The target is a YbjQ family protein. Its site combines helices bearing charged and aromatic side chains with an exposed strand and a neighbouring loop.

Target sequence: MINRVSSTIARQESERIETKRRAEEKEASKYIANLRKTEKVASEYLLSCSVEAYLGSYCTGKRRRLSDYAIRSVDAFYAWTSVSLFPHVHKTSVERLEIVVLECKKEMIRKAKKLGAEVVVDITTNVLENDQSIYFMRGTALIVKRYEK

Starting minibinder, 93 residues: ETKIQEIMDLKDEFSDILEDKPEEKAENIKILKEGLLETPGISDQAKKLLRGIDPGSPAAQIQVHAVFSALASQSSEEIIAKLKEIIEELKKQ

Backbone model:
């Protein structure tokens, strides 16, 4: 009697846990799929080249000089623990780092767009992995100067 | 939009508040920490991370980011509602 009731309760609890886990996996997968769209924007907006290379190569047909830009440093970071970052969706350190990089790119784009930047150049990155894992990204935002007429 | 996205958007809003009011950074981190610790349904992992935050420490902002990452992985409507409440209060100051 008691063993049958305990077994039924344990089965029902296991089914509830698995249902919740699957819902969390779907939510995370949907989020990550949307997050991956960041890479397309990032490939054209977050550039590893220097300011000089940008002006020489990417401003073709534009009469823009360094003096036409306000320059701002922009940075982003992502901090996580080894056990907290979407454990149901990514299984390896490489997959986890891919998500972390996308999150930093998304934040860089958000901050630079808020500043009205045309582009971010001189992108650099760093990773610190110890008790607290941290990924850093930094760049130089180029903002076309505006003035009153 | 996913609950994860809503929490990450709230992380962005909080980060902006900290940048906009750097002289109040430690106080605003303290308010977030205390408000979240009072919220029912906060995971044990998130509670552990929150309790480890010293709001005046140089590391506090990084620690707060790790809390948001943990909350996003276990998102709930109650946590989202509480985060919105805290952030709206910080904007009024």
């Amino acid at each position: 009697m008691i063993n049958r009731v305990s077994s039924t309760i344990a089965r029902q609890e296991s089914e509830r846990i698995e249902t919740k886990r699957r819902a969390e996996e779907k939510e995370a997968s949907k989020y990550i799929a949307n997050l991956r769209k960041t890479e397309k924007v990032a490939s054209e907006y977050l550039l590893s080249c220097s300011v000089e290379a940008y002006l020489g190569s990417y401003c073709t047909g534009k009469r823009r000089r360094l003096s036409d830009y306000a320059i701002r440093s922009v940075d982003a970071f992502y901090a996580w623990t080894s056990v907290s970052l979407f454990p149901h969706v990514h299984k390896t350190s490489v997959e986890r780092l891919e998500i972390v990089v996308l999150e930093c790119k998304k934040e860089m784009i958000r901050k630079a767009k808020k500043l009205g930047a045309e582009v971010v150049v001189d992108i650099t990155t760093n990773v610190l992995e110890n008790d607290q894992s941290i990924y850093f990204m930094r760049g130089t935002a180029l903002i076309v100067k505006r003035y009153e007429k | 939009e996913t609950k994860i996205q809503e929490i990450m958007d709230l992380k962005d809003e909080f980060s902006d508040i900290l940048e906009d009011k750097p002289e109040e950074k430690a106080e605003n981190i303290k308010i977030l920490k205390e408000g979240l610790l009072e919220t029912p349904g906060i995971s044990d992992q998130a509670k552990k991370l929150l309790r480890g935050i010293d709001p005046g420490s140089p590391a506090a902002q990084i620690q707060v980011h790790a809390v948001f990452s943990a909350l996003a992985s276990q998102s709930s409507e109650e946590i989202i509602a509480k985060l919105k409440e805290i952030i709206e209060e910080l904007k009024k100051q």

All structures and binding changes here are computed from predicted interfaces, not measured. Mutations are always in the binder.

In round 1, if the starting design acquires arginine in place of Met8 and glutamate in place of Asp20, which way does binding move?

Result: Sharply downward, the prediction says. Met8 originally rests against target Tyr31, while Asp20 only grazes target Lys114. The variant cannot be placed reliably. Charge may suit that aromatic patch poorly, but neither mutation is tested alone.

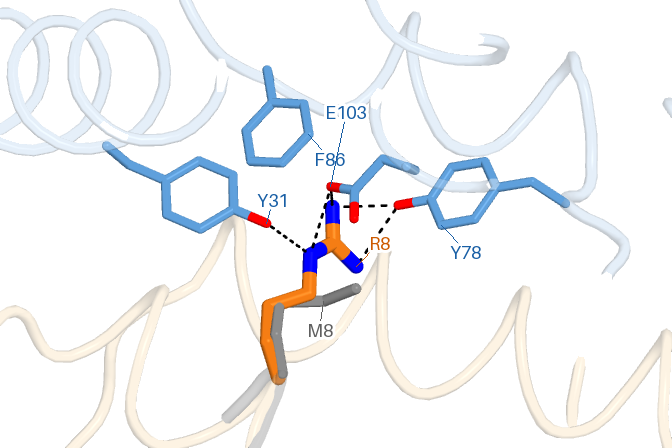
Arginine in place of Met8 near target Tyr31 and Phe86, with the old side chain gray, the new orange and target residues blue. Each close-up shows one of several predicted models, with close polar atoms joined by dashes; only those that persist from model to model count as bonds in the text.

In round 2, do leucine in place of Ile62 and serine in place of Ala70 give the target a stronger partner?

Result: No, a weaker one is predicted. Leucine meets target Phe77 and Ile134 as isoleucine does, and position 70 makes no lasting contact, so the contacts leave the loss unexplained.

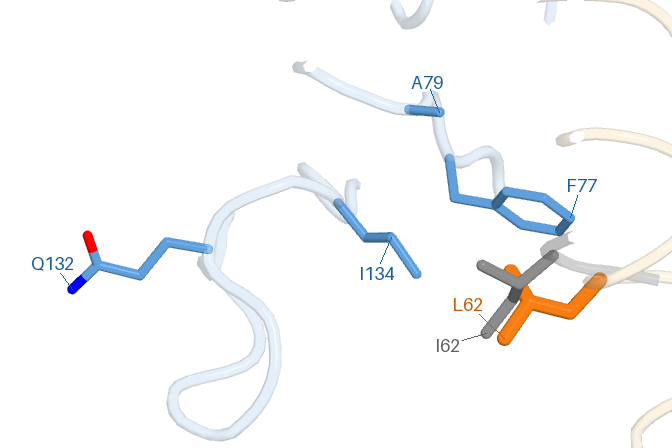
Leucine in place of Ile62, near target Phe77 and Ile134.

In round 3, is binding enhanced by isoleucine in place of Thr2, alanine in place of His65 and asparagine in place of Ser73?

Result: No, predicted binding is greatly diminished. His65 lies along the target strand from Phe77 to Ala79 and hydrogen-bonds to its backbone; alanine hardly reaches it. Position 2 also loses target Lys30 and Tyr31, so the blame may be shared.

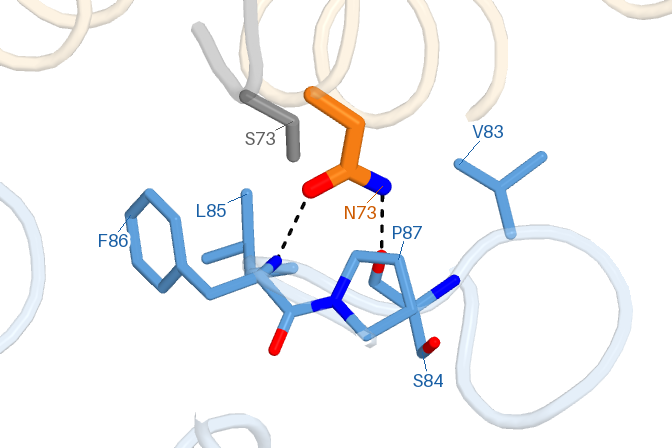
Asparagine in place of Ser73, near target Leu85.

In round 4, where does binding go with asparagine in place of Gln5, glutamine in place of Asp16 and asparagine in place of His65?

Result: Far downward in the model, which finds no dependable arrangement. The replaced residues hold target Tyr31, Lys106, Arg110, Lys114 and the strand, so several supports probably weaken together.

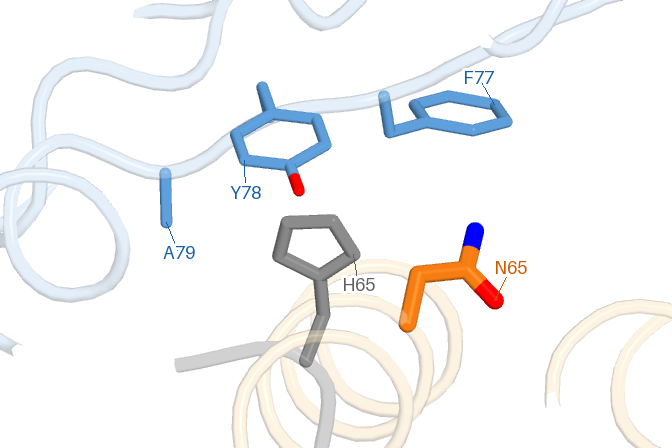
Asparagine in place of His65, near target Phe77, Tyr78 and Ala79.

In round 5, do arginine in place of Ala70 and glutamine in place of Ser73 make a stronger partner?

Result: No, an equivalent one is expected. Gln73 adds hydrogen bonds to the target backbone at Ser84 and Phe86, while Arg70 finds no steady partner. The new bonds may merely replace bonds to water. The starting design remains the running best.

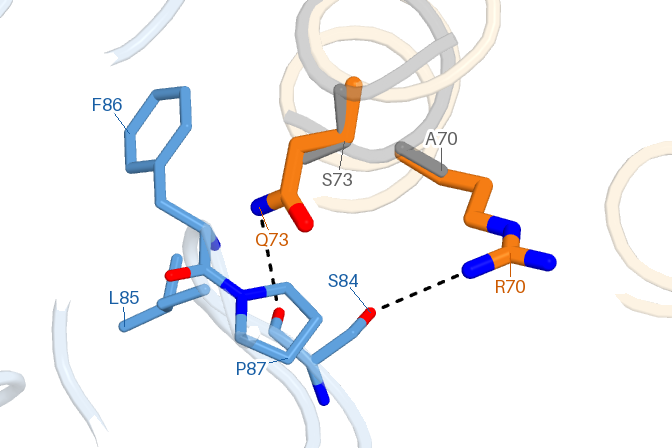
Glutamine in place of Ser73 and arginine in place of Ala70, with target Ser84 and Phe86.

In round 6, is binding enhanced by leucine in place of Ser15, asparagine in place of Ala66 and histidine in place of Gln74?

Result: Yes, predicted binding is enhanced, and all three join the running best. Where alanine touches target Ala79, Asn66 hydrogen-bonds to target Thr81 and Ser82 and leans on Leu85. Leu15 only brushes the target, and His74 makes no lasting contact. Asn66 is the likeliest contributor, though it is not isolated and the whole binder shifts.

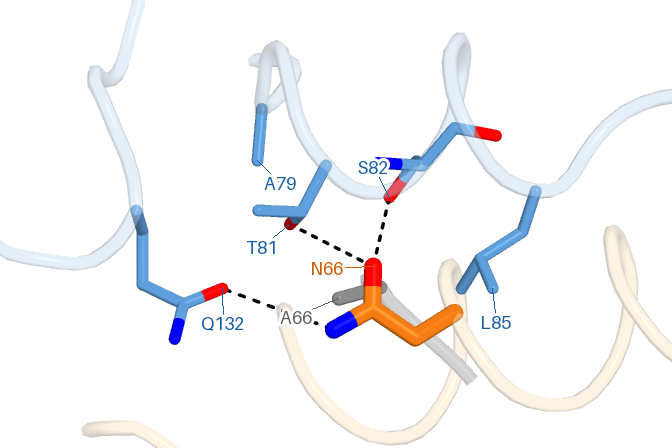
Asparagine in place of Ala66, near target Thr81, Ser82 and Leu85.

In round 7, if the running best acquires tyrosine in place of Gln5 and valine in place of Ile62, which way does binding move?

Result: Steeply downward, by prediction. Tyr5 still touches target Tyr31 but loses glutamine's hydrogen bond to target Asn34. The shorter Val62 no longer reaches target Gln132. Either loss could matter.

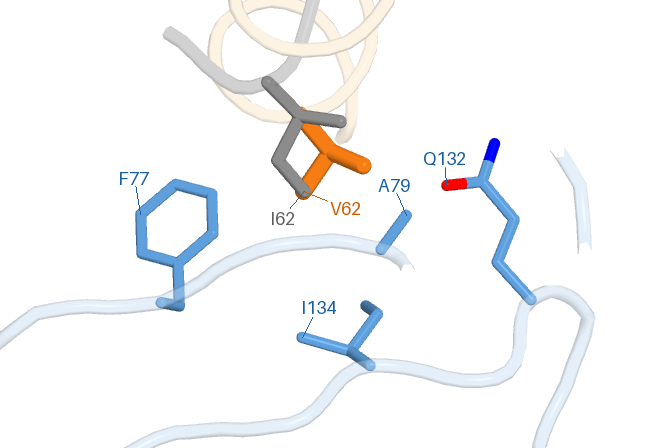
Valine in place of Ile62, near target Phe77, Gln132 and Ile134.

In round 8, do isoleucine in place of Asp12, arginine in place of Glu19 and glutamate in place of Gln61 make a stronger partner?

Result: No, a much weaker one is predicted. Salt bridges from positions 12 and 19 to target Lys106, Arg110 and Lys114 disappear, and Arg19 brings positive charge beside target Lys111, a probable mismatch. Position 61 stays against target Phe77.

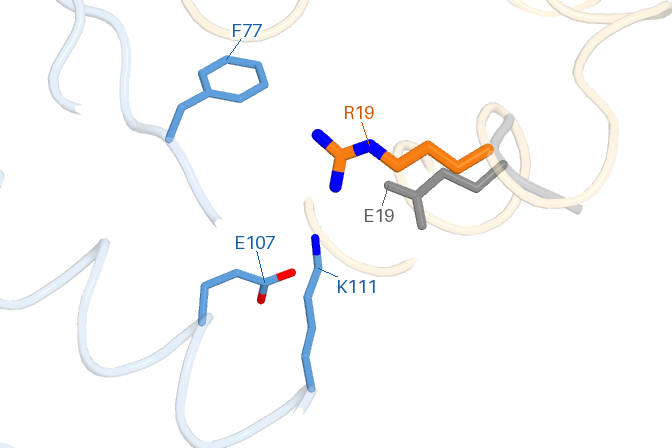
Arginine in place of Glu19 near target Lys111, with the old binder laid onto the new pose.

In round 9, is binding enhanced by phenylalanine in place of Ser69 and aspartate in place of Ser73?

Result: Yes, it is enhanced in the model, and both mutations are carried forward. Position 69 trades a hydrogen bond to the target's Ser82 backbone for broad packing against target Tyr78, Ser82, Val83, Phe86 and Glu103. The ring plausibly fills a largely nonpolar hollow. Asp73 gives up a bond to the target's Leu85 backbone but reaches target His88, and may also contribute.

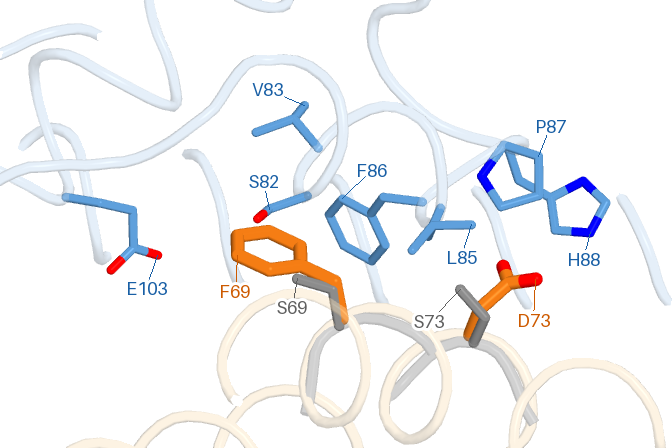
Phenylalanine in place of Ser69 and aspartate in place of Ser73, near target Val83, Phe86 and His88.

In round 10, where does binding go with leucine in place of Ile62 and lysine in place of His65?

Result: Probably nowhere; the prediction stays flat. Lys65 keeps target Tyr78, bonds to the target's Phe77 backbone and pairs with target Glu107, while Leu62 also reaches Tyr78. Packing lost elsewhere, on target Phe77 and Leu85, may cancel these gains. Neither mutation is kept.

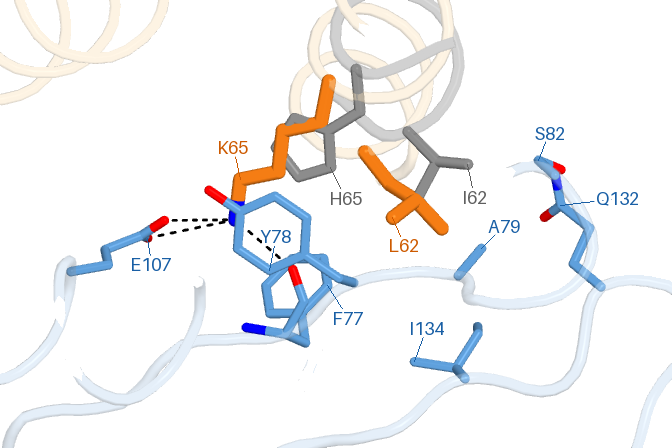
Leucine in place of Ile62 and lysine in place of His65, near target Phe77, Tyr78 and Glu107.

In round 11, do threonine in place of Asp12 and serine in place of Asp73 make a stronger partner?

Result: No, a far weaker one is expected. Thr12 loses the salt bridge to target Lys106, and Ser73 leaves target Pro87 and His88 for the Leu85 backbone. Binder Phe69 is still present, so at least one of these aspartates appears important.

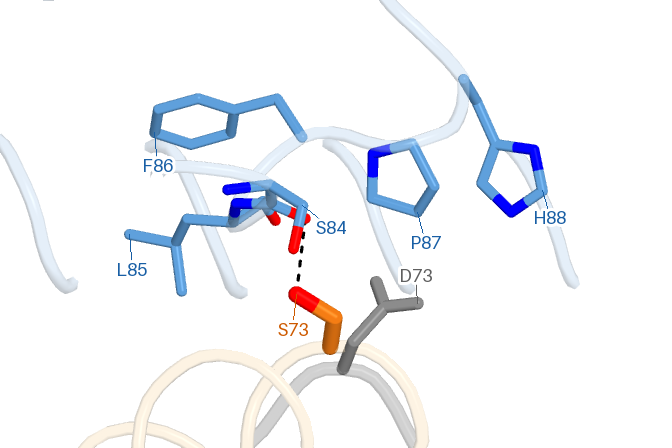
Serine in place of Asp73, near target Leu85, Pro87 and His88.

In round 12, is binding enhanced by aspartate in place of Glu19 and glutamate in place of Gln45?

Result: No, computed binding is essentially unaltered, and the running best stands. The shorter Asp19 loses salt bridges to target Arg110 and Lys111, suggesting these are dispensable. Position 45 only skims target Leu85 either way.

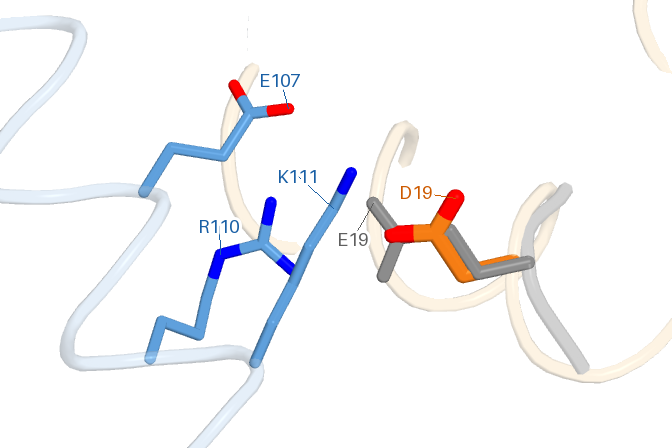
Aspartate in place of Glu19, near target Arg110 and Lys111.

In round 13, which way does binding move with threonine in place of Ile4, proline in place of Asp16 and glutamine in place of Glu19?

Result: Far downward, by prediction, with no trustworthy placement. Ile4 normally nestles against target Ala28, Tyr31 and Phe86, while the two acids pair with the target's basic helix. Polar threonine may pack poorly, and proline both removes a charge and could distort the binder's first helix.

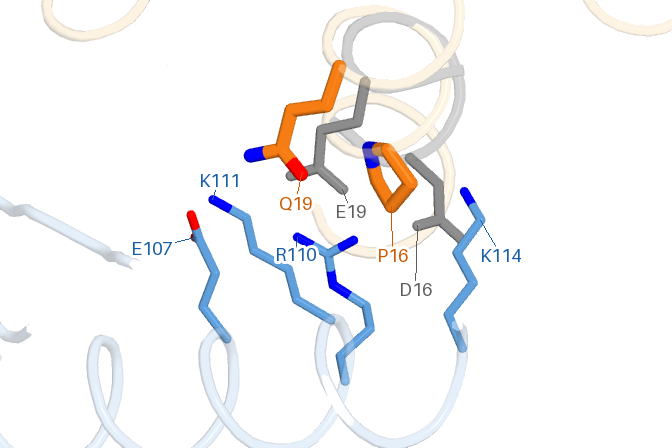
Glutamine in place of Glu19 and proline in place of Asp16, laid onto the earlier pose near target Arg110 and Lys114.

In round 14, do tyrosine in place of Ile62 and tyrosine in place of His65 make a stronger partner?

Result: No, a much weaker one in the model. Tyr62 hydrogen-bonds to target Gln132 but loses target Ile134, and Tyr65 adds a bond to target Glu107. The bulky rings may fit poorly along the strand despite those bonds.

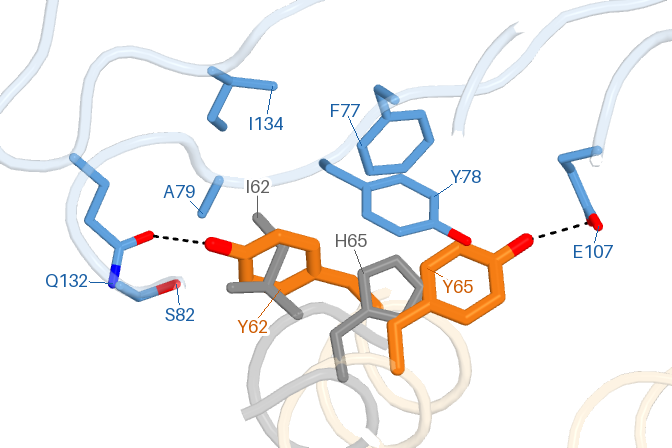
Tyrosines in place of Ile62 and His65, near target Tyr78, Glu107 and Gln132.

In round 15, is binding enhanced by lysine in place of His65 and proline in place of Ser75?

Result: No, it is predicted to be about the same, and neither is adopted. Lys65 repeats its round 10 contacts, again with packing lost elsewhere. Position 75, in a loop, has no steady partner before or after.

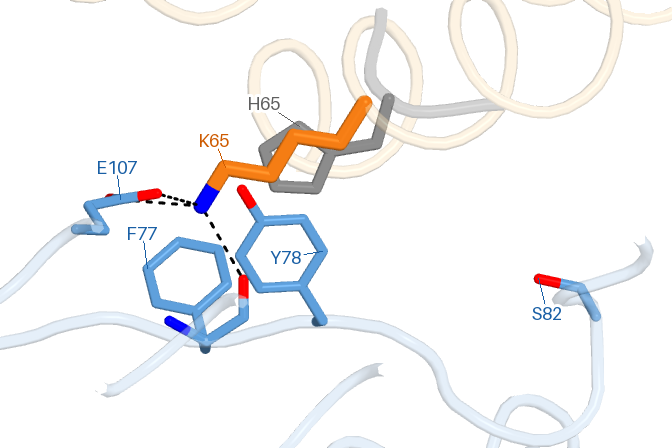
Lysine in place of His65, near target Phe77 and Glu107.

In round 16, where does binding go with leucine in place of Asp12, isoleucine in place of Asp20 and glutamate in place of Phe69?

Result: Sharply downward, as modelled. Positions 12 and 20 lose their salt bridges to target Lys106 and Lys114. Glu69 abandons the ring's hollow for target Leu85, and the binder shifts. Both charge pairing and nonpolar burial probably suffer.

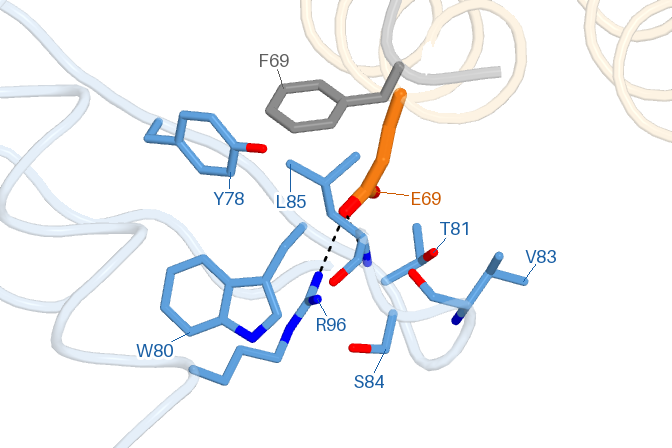
Glutamate in place of Phe69, with target Tyr78, Val83 and Leu85.

In round 17, do valine in place of Ile4, valine in place of Asn66 and tyrosine in place of Phe69 make a stronger partner?

Result: No, a weaker one is predicted. Val4 loses target Ala28, and Val66 cannot keep asparagine's hydrogen bonds to target Ser82. Tyr69 bonds to target Glu103 but leaves target Tyr78. Their effects cannot be separated.

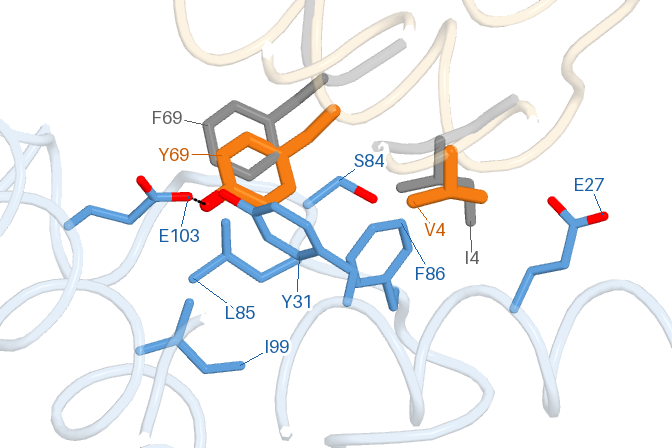
Tyrosine in place of Phe69 and valine in place of Ile4, with target Tyr31, Phe86 and Glu103.

In round 18, is binding enhanced by aspartate in place of Glu19, glutamate in place of Gln45 and lysine in place of His65?

Result: No, expected binding is essentially unaltered. Lys65 again pairs with target Glu107, Asp19 only grazes target Arg110 and Lys111, and Glu45 makes no lasting contact. Combining these tolerated mutations brings no gain, and none is kept.

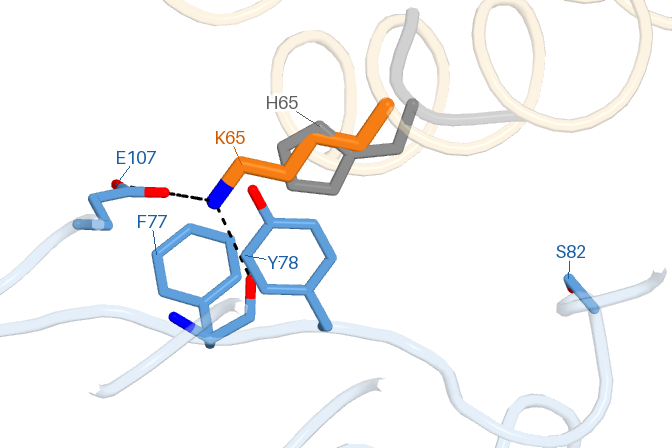
Lysine in place of His65, with target Tyr78 and Glu107.

The overall best is the round 9 design, predicted to bind far better than the start. It carries Leu15, Asn66 and His74 from round 6, plus Phe69 and Asp73.

Final sequence: ETKIQEIMDLKDEFLDILEDKPEEKAENIKILKEGLLETPGISDQAKKLLRGIDPGSPAAQIQVHNVFFALADHSSEEIIAKLKEIIEELKKQ

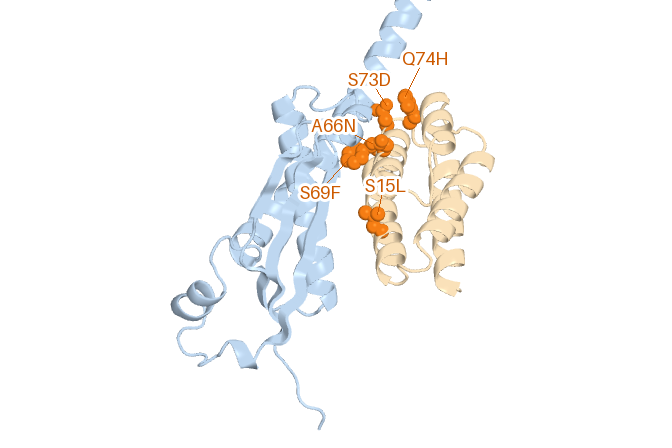
The final complex, target pale blue and binder pale orange, with side chains that differ from the start as orange spheres.

What does this target want from a binder? The predictions favor a grip made mainly by two helices. On the binder's first helix, nonpolar Ile4 and Met8 cover target Tyr31, and the Gln5 amide bonds to target Asn34. Binder Lys11 pairs with target Glu103, while acids at 12, 16 and 20 meet target Lys106, Arg110 and Lys114.

On the binder's fourth helix, they favor isoleucine at 62, histidine or lysine at 65 along the target strand, asparagine at 66 for target Ser82, phenylalanine at 69 among target Tyr78, Val83 and Phe86, and aspartate at 73 beside the target loop.

Because the mutations come in groups, the warnings are inferences: avoid stripping acids or adding positive charge opposite the basic helix, putting polar or charged groups at 4, 8 or 69, shrinking 65, or crowding 62 and 65 with tyrosines. Extra hydrogen bonds alone do not reliably improve predicted binding.